Side-chain replacements in a minibinder for the Os02g0631100 protein

The binder covers a largely helical surface of the Os02g0631100 protein, where leucine, isoleucine and aromatic side chains lie among polar and charged ones. The binder has 80 residues and meets this surface mainly through its second and third helices. All structures and outcomes here are computed predictions, and none has been measured.

Target sequence: MDRGVELMGCVCRIKNCAVELLEMEEDLVIGMDDDDRDLFWSELQLKTTFLYIDLSRVISSSESDERREALTLLTNKLFYFLEELTDAVTSGSVSFTKLCYGDAAQALREVVAFLAPPQ

Starting binder: SEEERRKLKKIAKEGVELLTEQGKKYVEENDKFKSEEEKKEFVEKFTEIAKEIMDAGLKSGMDEKTLKLLIKELLPYFLR

In silico complex, binder last:
Amino acid sequence: MDRGVELMGCVCRIKNCAVELLEMEEDLVIGMDDDDRDLFWSELQLKTTFLYIDLSRVISSSESDERREALTLLTNKLFYFLEELTDAVTSGSVSFTKLCYGDAAQALREVVAFLAPPQ
Amino acid sequence: SEEERRKLKKIAKEGVELLTEQGKKYVEENDKFKSEEEKKEFVEKFTEIAKEIMDAGLKSGMDEKTLKLLIKELLPYFLR
């Protein structure tokens, strides 16, 4: 697998992972039991880890110092909010988790928009 | 605890070994690999990614259940 195909794979996986993560908001409902919350937490951790690895690879492969710096800032912002979201899930408060989800979702959309090809 | 941390590290180490075997099986069962060099390169790259992801999982505080789920889902994720 050559480097150019590998980077397109990373971007494609990031976008697919983002869609899945954004769809997870529907799982945050009043009355979630402990099993539902544990599953949500586990899925969040998996997706966060996948995003971490693929975004790190895209950043390290950037040919432009300006693009690399911009994506690094967006990525750091995203992981800051994903960490807060992870903490919110463990708190057990659905309303607080939804608030943290909003911030993470916005940061995620900014990363995806940055990776989109120019129109 | 230290005992739980040691157990999680063992799961991650054994996980990388299992993932390496999955990668080897995948290249032998998939016609898109034209040479032994291509197969070896794929397995090497997949193994390195597996090591990075398992280390990231340990550092992010994944529990035993989540690490085992990661081991199960990693190859499908890599192939998307």

Each candidate is made from the best design so far, called the template, and is compared with it.

Does A56I/S60R make the starting design a weaker binder?

Result: No, it is predicted to be far stronger. On binder helix 2, A56 rests against target Y52, while the larger isoleucine also reaches target T49 and I53. Binder S60 has a backbone hydrogen bond with target Q45; arginine also bonds to Q45, lies against target T48 and forms a salt bridge with target E83. Either replacement could explain the gain, and both enter the template.

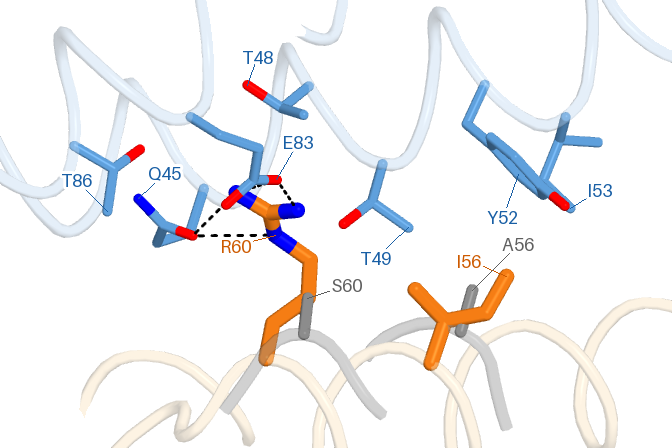
A56I/S60R near target Q45, Y52, I53 and E83, with old side chains gray, new ones orange and target residues blue. Each close-up shows one of several predicted models, with close polar atoms joined by dashes; some don't hold up in repeat predictions, and the text doesn't count them.

Could R60E boost affinity for the target?

Result: No, it reduces predicted binding. Glutamate only grazes target Q45 and loses the contacts with target T48 and E83, although binder L74 now meets target F50. An acidic side chain is probably a poor neighbor for the target's acidic E83. The template keeps R60.

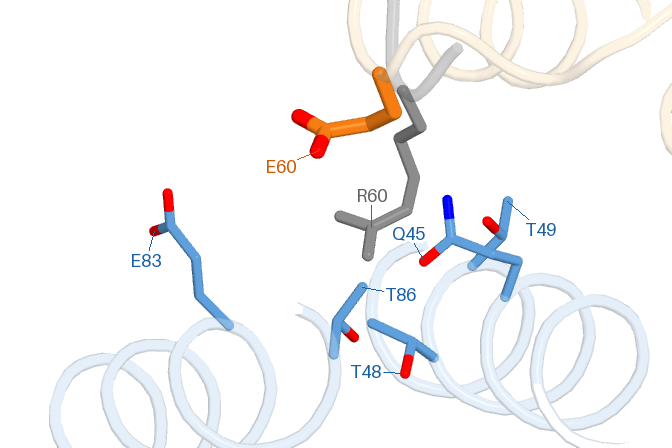
R60E beside target Q45, T48 and E83.

Would the G61S candidate bind more weakly than the template, or more strongly?

Result: Probably neither, as the predictions are roughly equal. Glycine and serine in this binder loop both just brush target W41, so the added hydroxyl appears to have little to do. G61 stays.

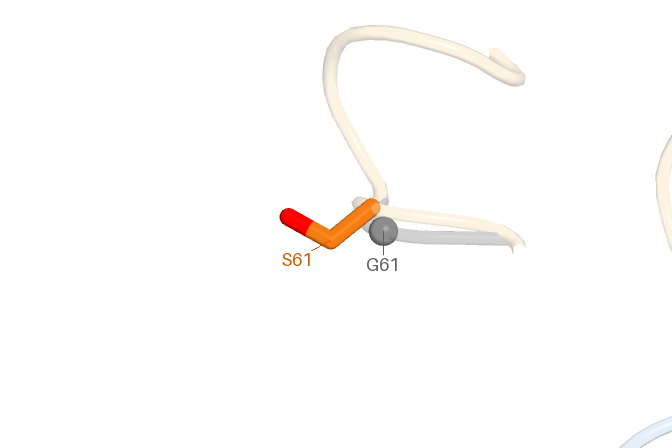
G61S, with no target residue close enough to be drawn.

Would M62Y count as an affinity-maturing replacement?

Result: No, predicted affinity erodes sharply. In the loop between the binder's contact helices, M62 leans on target Q45. Tyrosine keeps that contact and adds hydrogen bonds to the target's Q45 backbone and T49, but binder R60 comes away from target T48. The rigid ring may disturb nearby packing by more than the new bonds repay. M62 is retained.

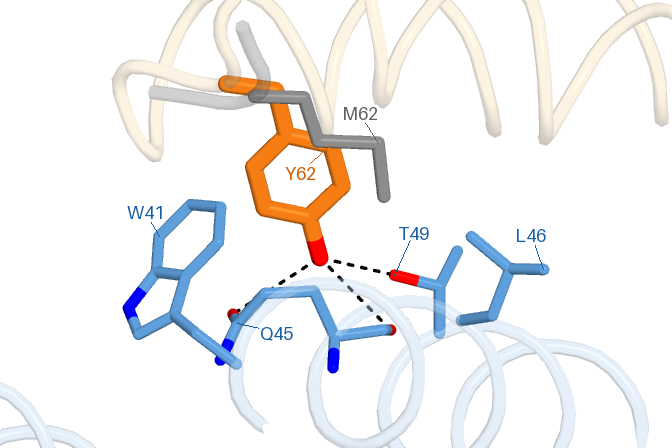
M62Y among target W41, Q45, L46 and T49.

Is I49R/T66Y something I'd regret ordering?

Result: Probably, since modelled binding gets far worse. Binder I49 lies against target R57. Arginine there reaches target I53 and pairs with target D54, but brings positive charge close to target R13 and R57. On binder helix 3, Y66 keeps threonine's contact with target W41 while losing its packing and hydrogen bond with target S42. Binder I56 and R60 also lose contacts. Repulsion, bulk or both could be responsible, and neither replacement is kept.

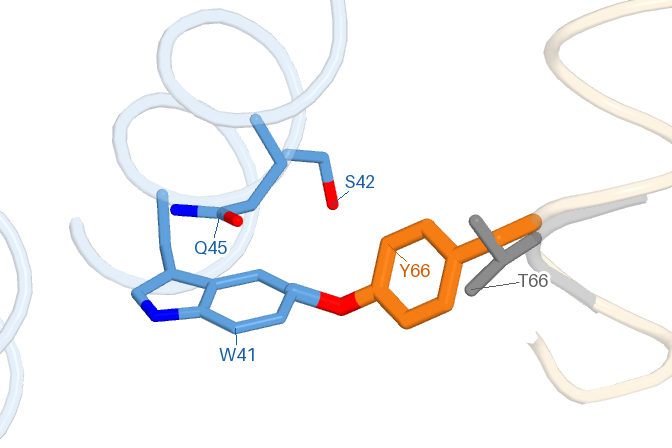
T66Y near target W41, S42 and Q45, with the old binder laid onto the new pose.

Does R80Q weaken binding to the target?

Result: No, it strengthens predicted binding. The binder's last residue gives up a salt bridge with target E20, and glutamine only skims target R13 and N16. These contacts do not explain the gain, though removing a positive charge near target R13 may help. Q80 joins the template.

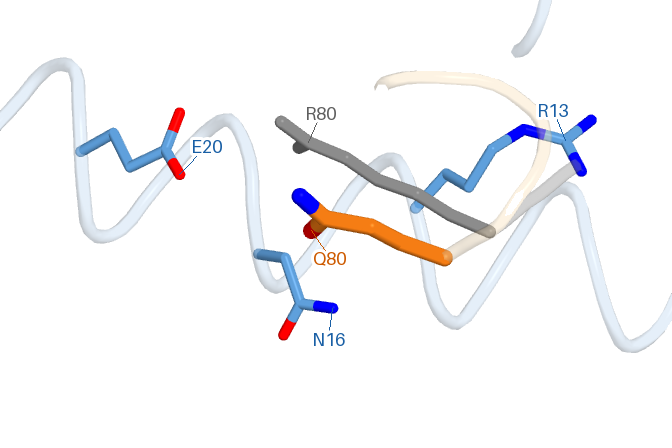
R80Q beside target R13, N16 and E20.

Could I53W/L70R tighten the binder's hold?

Result: No, it is expected to loosen it greatly. In the template, binder I53 meets the target's own I53, and binder L70 sits against target L46 and F50. The candidate cannot be placed reliably, so its contacts are unknown. A bulky ring or a charge could each disrupt this nonpolar patch, but their effects cannot be separated here. Both are dropped.

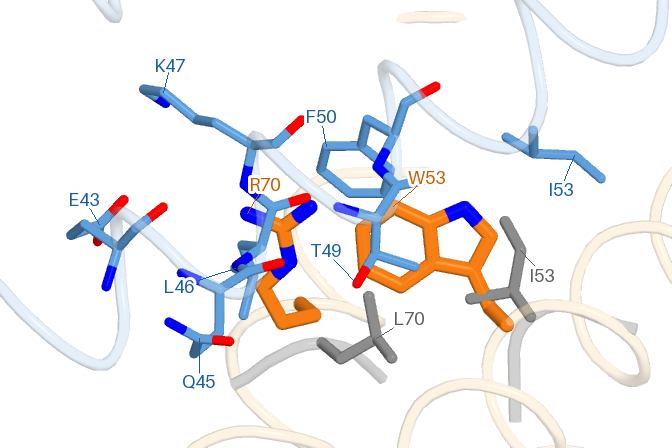
I53W/L70R laid onto the template's pose, near target L46, F50 and I53.

Would the Q80K candidate be a weaker binder than the template, or a stronger one?

Result: Weaker, according to the prediction. Glutamine's light touch on target R13 and N16 gives way to a lysine with no lasting partner. Both arginine and lysine fare worse than glutamine here, which suggests that a positive side chain is unwelcome at this end of the binder. Q80 remains.

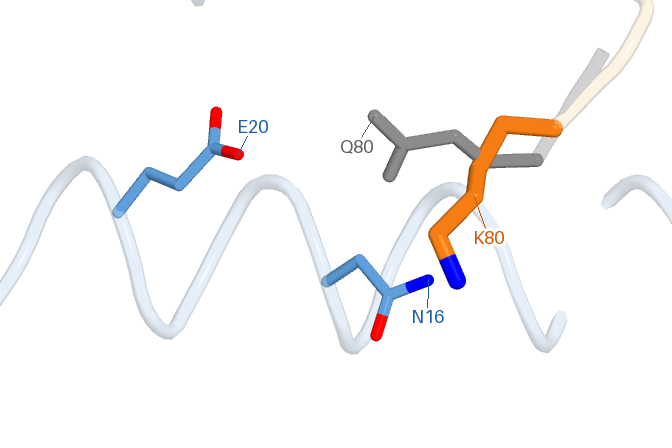
Q80K near target N16 and E20.

Would K45R/Y77M mature the binder's affinity?

Result: No, computed affinity falls steeply. Binder K45 hardly reaches target D2, whereas binder Y77 nestles against target R13, F50 and D54 and hydrogen bonds to D54. The candidate has no dependable pose. Methionine lacks both the ring and the hydroxyl of tyrosine, making Y77M the likelier cause, though this pair alone cannot show it. The template is unchanged.

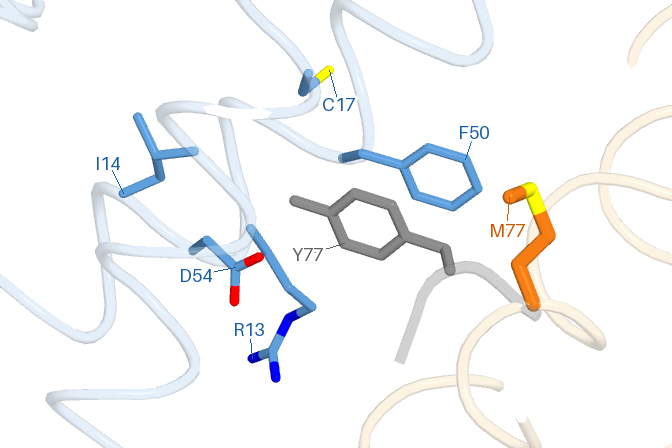
Y77M laid onto the template's pose, near target R13, F50 and D54.

Would I regret ordering K65R?

Result: Not really, as predicted binding is about the same. Lysine on binder helix 3 makes only glancing contact with target D38, L39 and S42, and arginine does likewise with the first two. Neither forms a salt bridge with the nearby aspartate, which may be why the swap matters little. K65 stays.

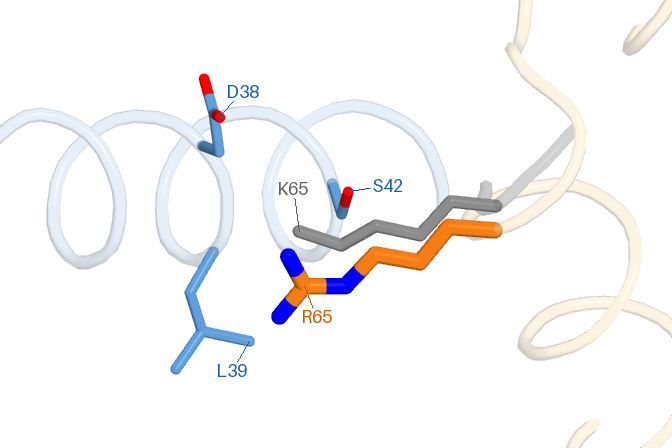
K65R beside target D38, L39 and S42.

Does M62T make this a weaker binder?

Result: Yes, far weaker in the prediction. Methionine's packing against target Q45 disappears, and threonine finds no stable contact. Binder R60 and T66 also lose their packing on target T48 and S42, respectively. New contacts from binder K45 to target E6 and binder L70 to target T49 do not compensate. With tyrosine also faring badly, this loop position seems to suit a long, flexible, nonpolar side chain, and M62 is kept.

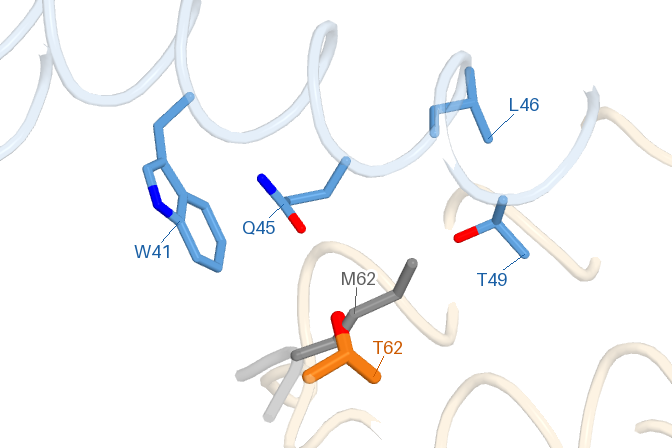
M62T among target W41, Q45, L46 and T49.

Could I49T raise affinity for the target?

Result: Yes, it is predicted to do so. Isoleucine on binder helix 2 simply rests against target R57, while threonine hydrogen bonds to it. A small, neutral hydroxyl side chain plausibly suits this charged part of the target better than a hydrocarbon does. I49T is carried forward.

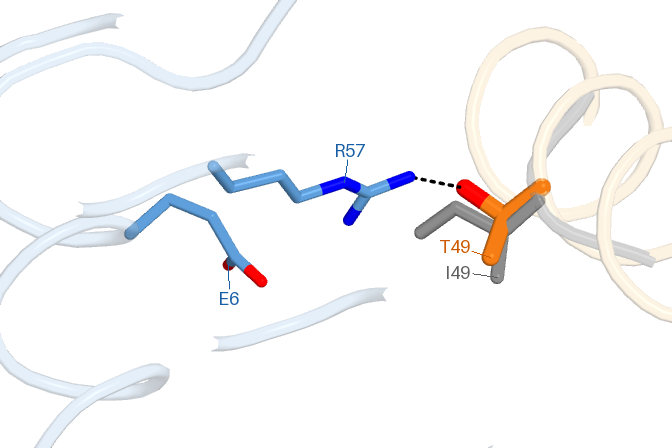
I49T near target E6 and R57.

Would the R60S candidate bind less tightly than the template, or more?

Result: Less tightly, by the prediction. Restoring serine leaves a backbone hydrogen bond with target Q45 but removes the contacts with target T48 and E83. Other binder contacts shift both ways, with M62 gaining target L46 and T66 losing target W41, for example. Because binder I56 stays in place, this candidate shows that arginine makes its own contribution, and R60 is retained.

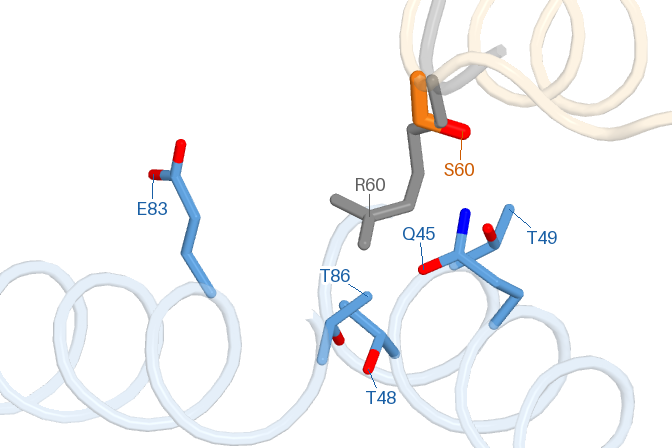
R60S beside target Q45, T48 and E83.

Would K45R alone qualify as affinity-maturing?

Result: No, modelled affinity stays about flat. Binder K45 touches target M1 in this template. Arginine instead lies against target E6 and forms a salt bridge with it, but also approaches the positive target R57, so the effects may cancel. K45 stays. Although the template has changed since K45R/Y77M, this outcome points further toward Y77M as the cause of that loss.

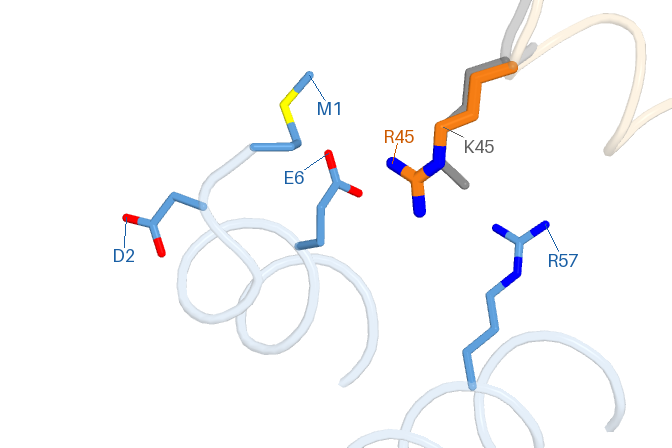
K45R near target M1, D2, E6 and R57.

Is I56M/R60N an order I'd come to regret?

Result: Probably, because predicted binding gets worse. Methionine keeps isoleucine's contacts with target T49 and Y52 and adds target I53. The short, neutral asparagine scarcely reaches target Q45 and T49, giving up arginine's hydrogen bond and its salt bridge to target E83. That loss fits the other replacements of binder R60, but I56M is not tested alone. Neither is adopted.

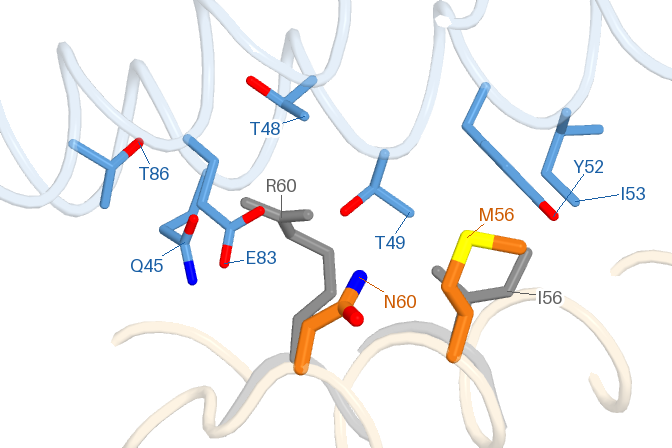
I56M/R60N among target Q45, T49, Y52, I53 and E83.

Does R60Y weaken the binder?

Result: Yes, and the predicted loss is large. Tyrosine lies against target T48 and T49 and has a backbone hydrogen bond with target Q45, but cannot form the salt bridge to target E83. Serine lacks that bridge too and costs less, so the ring may also fit awkwardly; the contacts leave this unsettled. R60 remains.

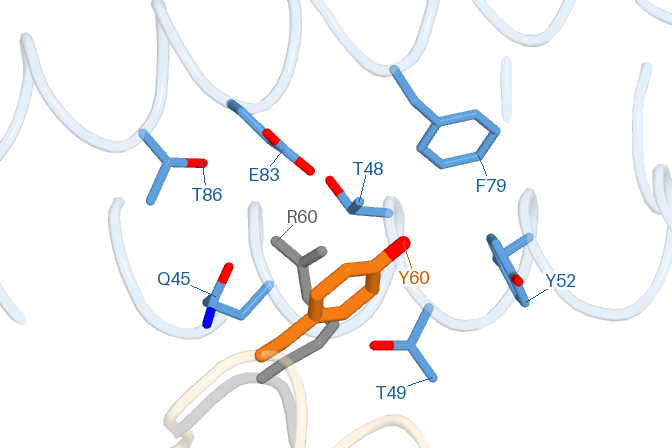
R60Y near target Q45, T48, T49 and E83.

Could F42H/R60K boost binding?

Result: No, it is expected to reduce it. Neither side chain at binder position 42 holds a contact with the target. Lysine at 60 preserves the hydrogen bond to target Q45 and the salt bridge to target E83, but not the packing on target T48. Binder Q80 also loses a hydrogen bond it makes to target N16 in this template. Charge alone may be insufficient at 60, though F42H could act indirectly. Neither replacement is kept.

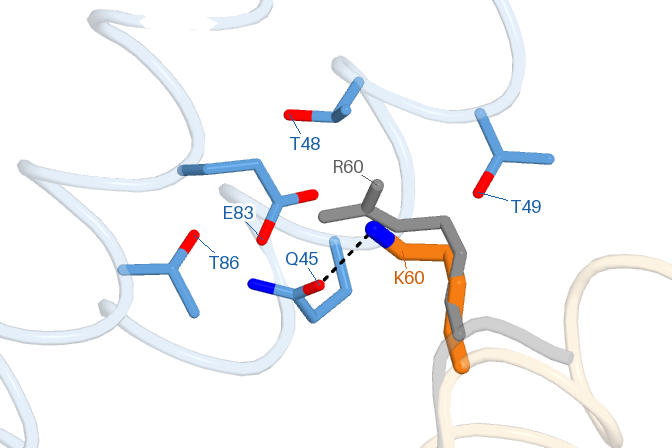
R60K beside target Q45, T48 and E83.

The best design overall carries I49T/A56I/S60R/R80Q. It is predicted to bind far better than the starting design, and its interface is modelled with confidence.

Final binder: SEEERRKLKKIAKEGVELLTEQGKKYVEENDKFKSEEEKKEFVEKFTETAKEIMDIGLKRGMDEKTLKLLIKELLPYFLQ

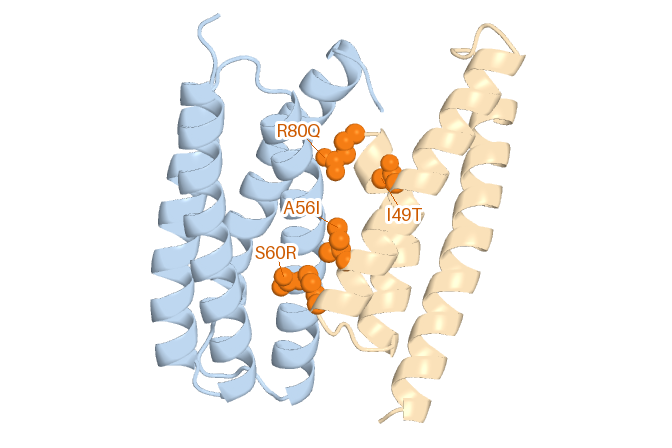
The whole final complex, with the target pale blue, the binder pale orange and the side chains of I49T/A56I/S60R/R80Q as orange spheres.

What does this target want from a binder?

On binder helix 2, the predictions favor arginine at 60, where one long side chain engages target Q45, T48 and E83. Glutamate, serine and tyrosine each do worse there. They also favor threonine at 49, which offers target R57 a neutral hydrogen bond partner. In the binder's loops, they favor flexible methionine at 62 over tyrosine or threonine, and neutral glutamine at 80 over arginine or lysine.

The favored design covers target L46, F50, Y52 and I53 with the nonpolar binder residues I53, I56, L69 and L70. Binder T66 and Y77 combine packing with hydrogen bonds to target S42 and D54, respectively. Support for these choices is less direct, since it comes from modelled contacts and paired replacements. Binder positions 45, 61 and 65 tolerate the mild replacements tried.

The predictions suggest avoiding extra bulk or charge over the nonpolar patch, positive side chains near target R13, and loss of the tyrosine at binder position 77. They also caution against judging a replacement by a new hydrogen bond or salt bridge alone, since its neighbors may lose contacts at the same time.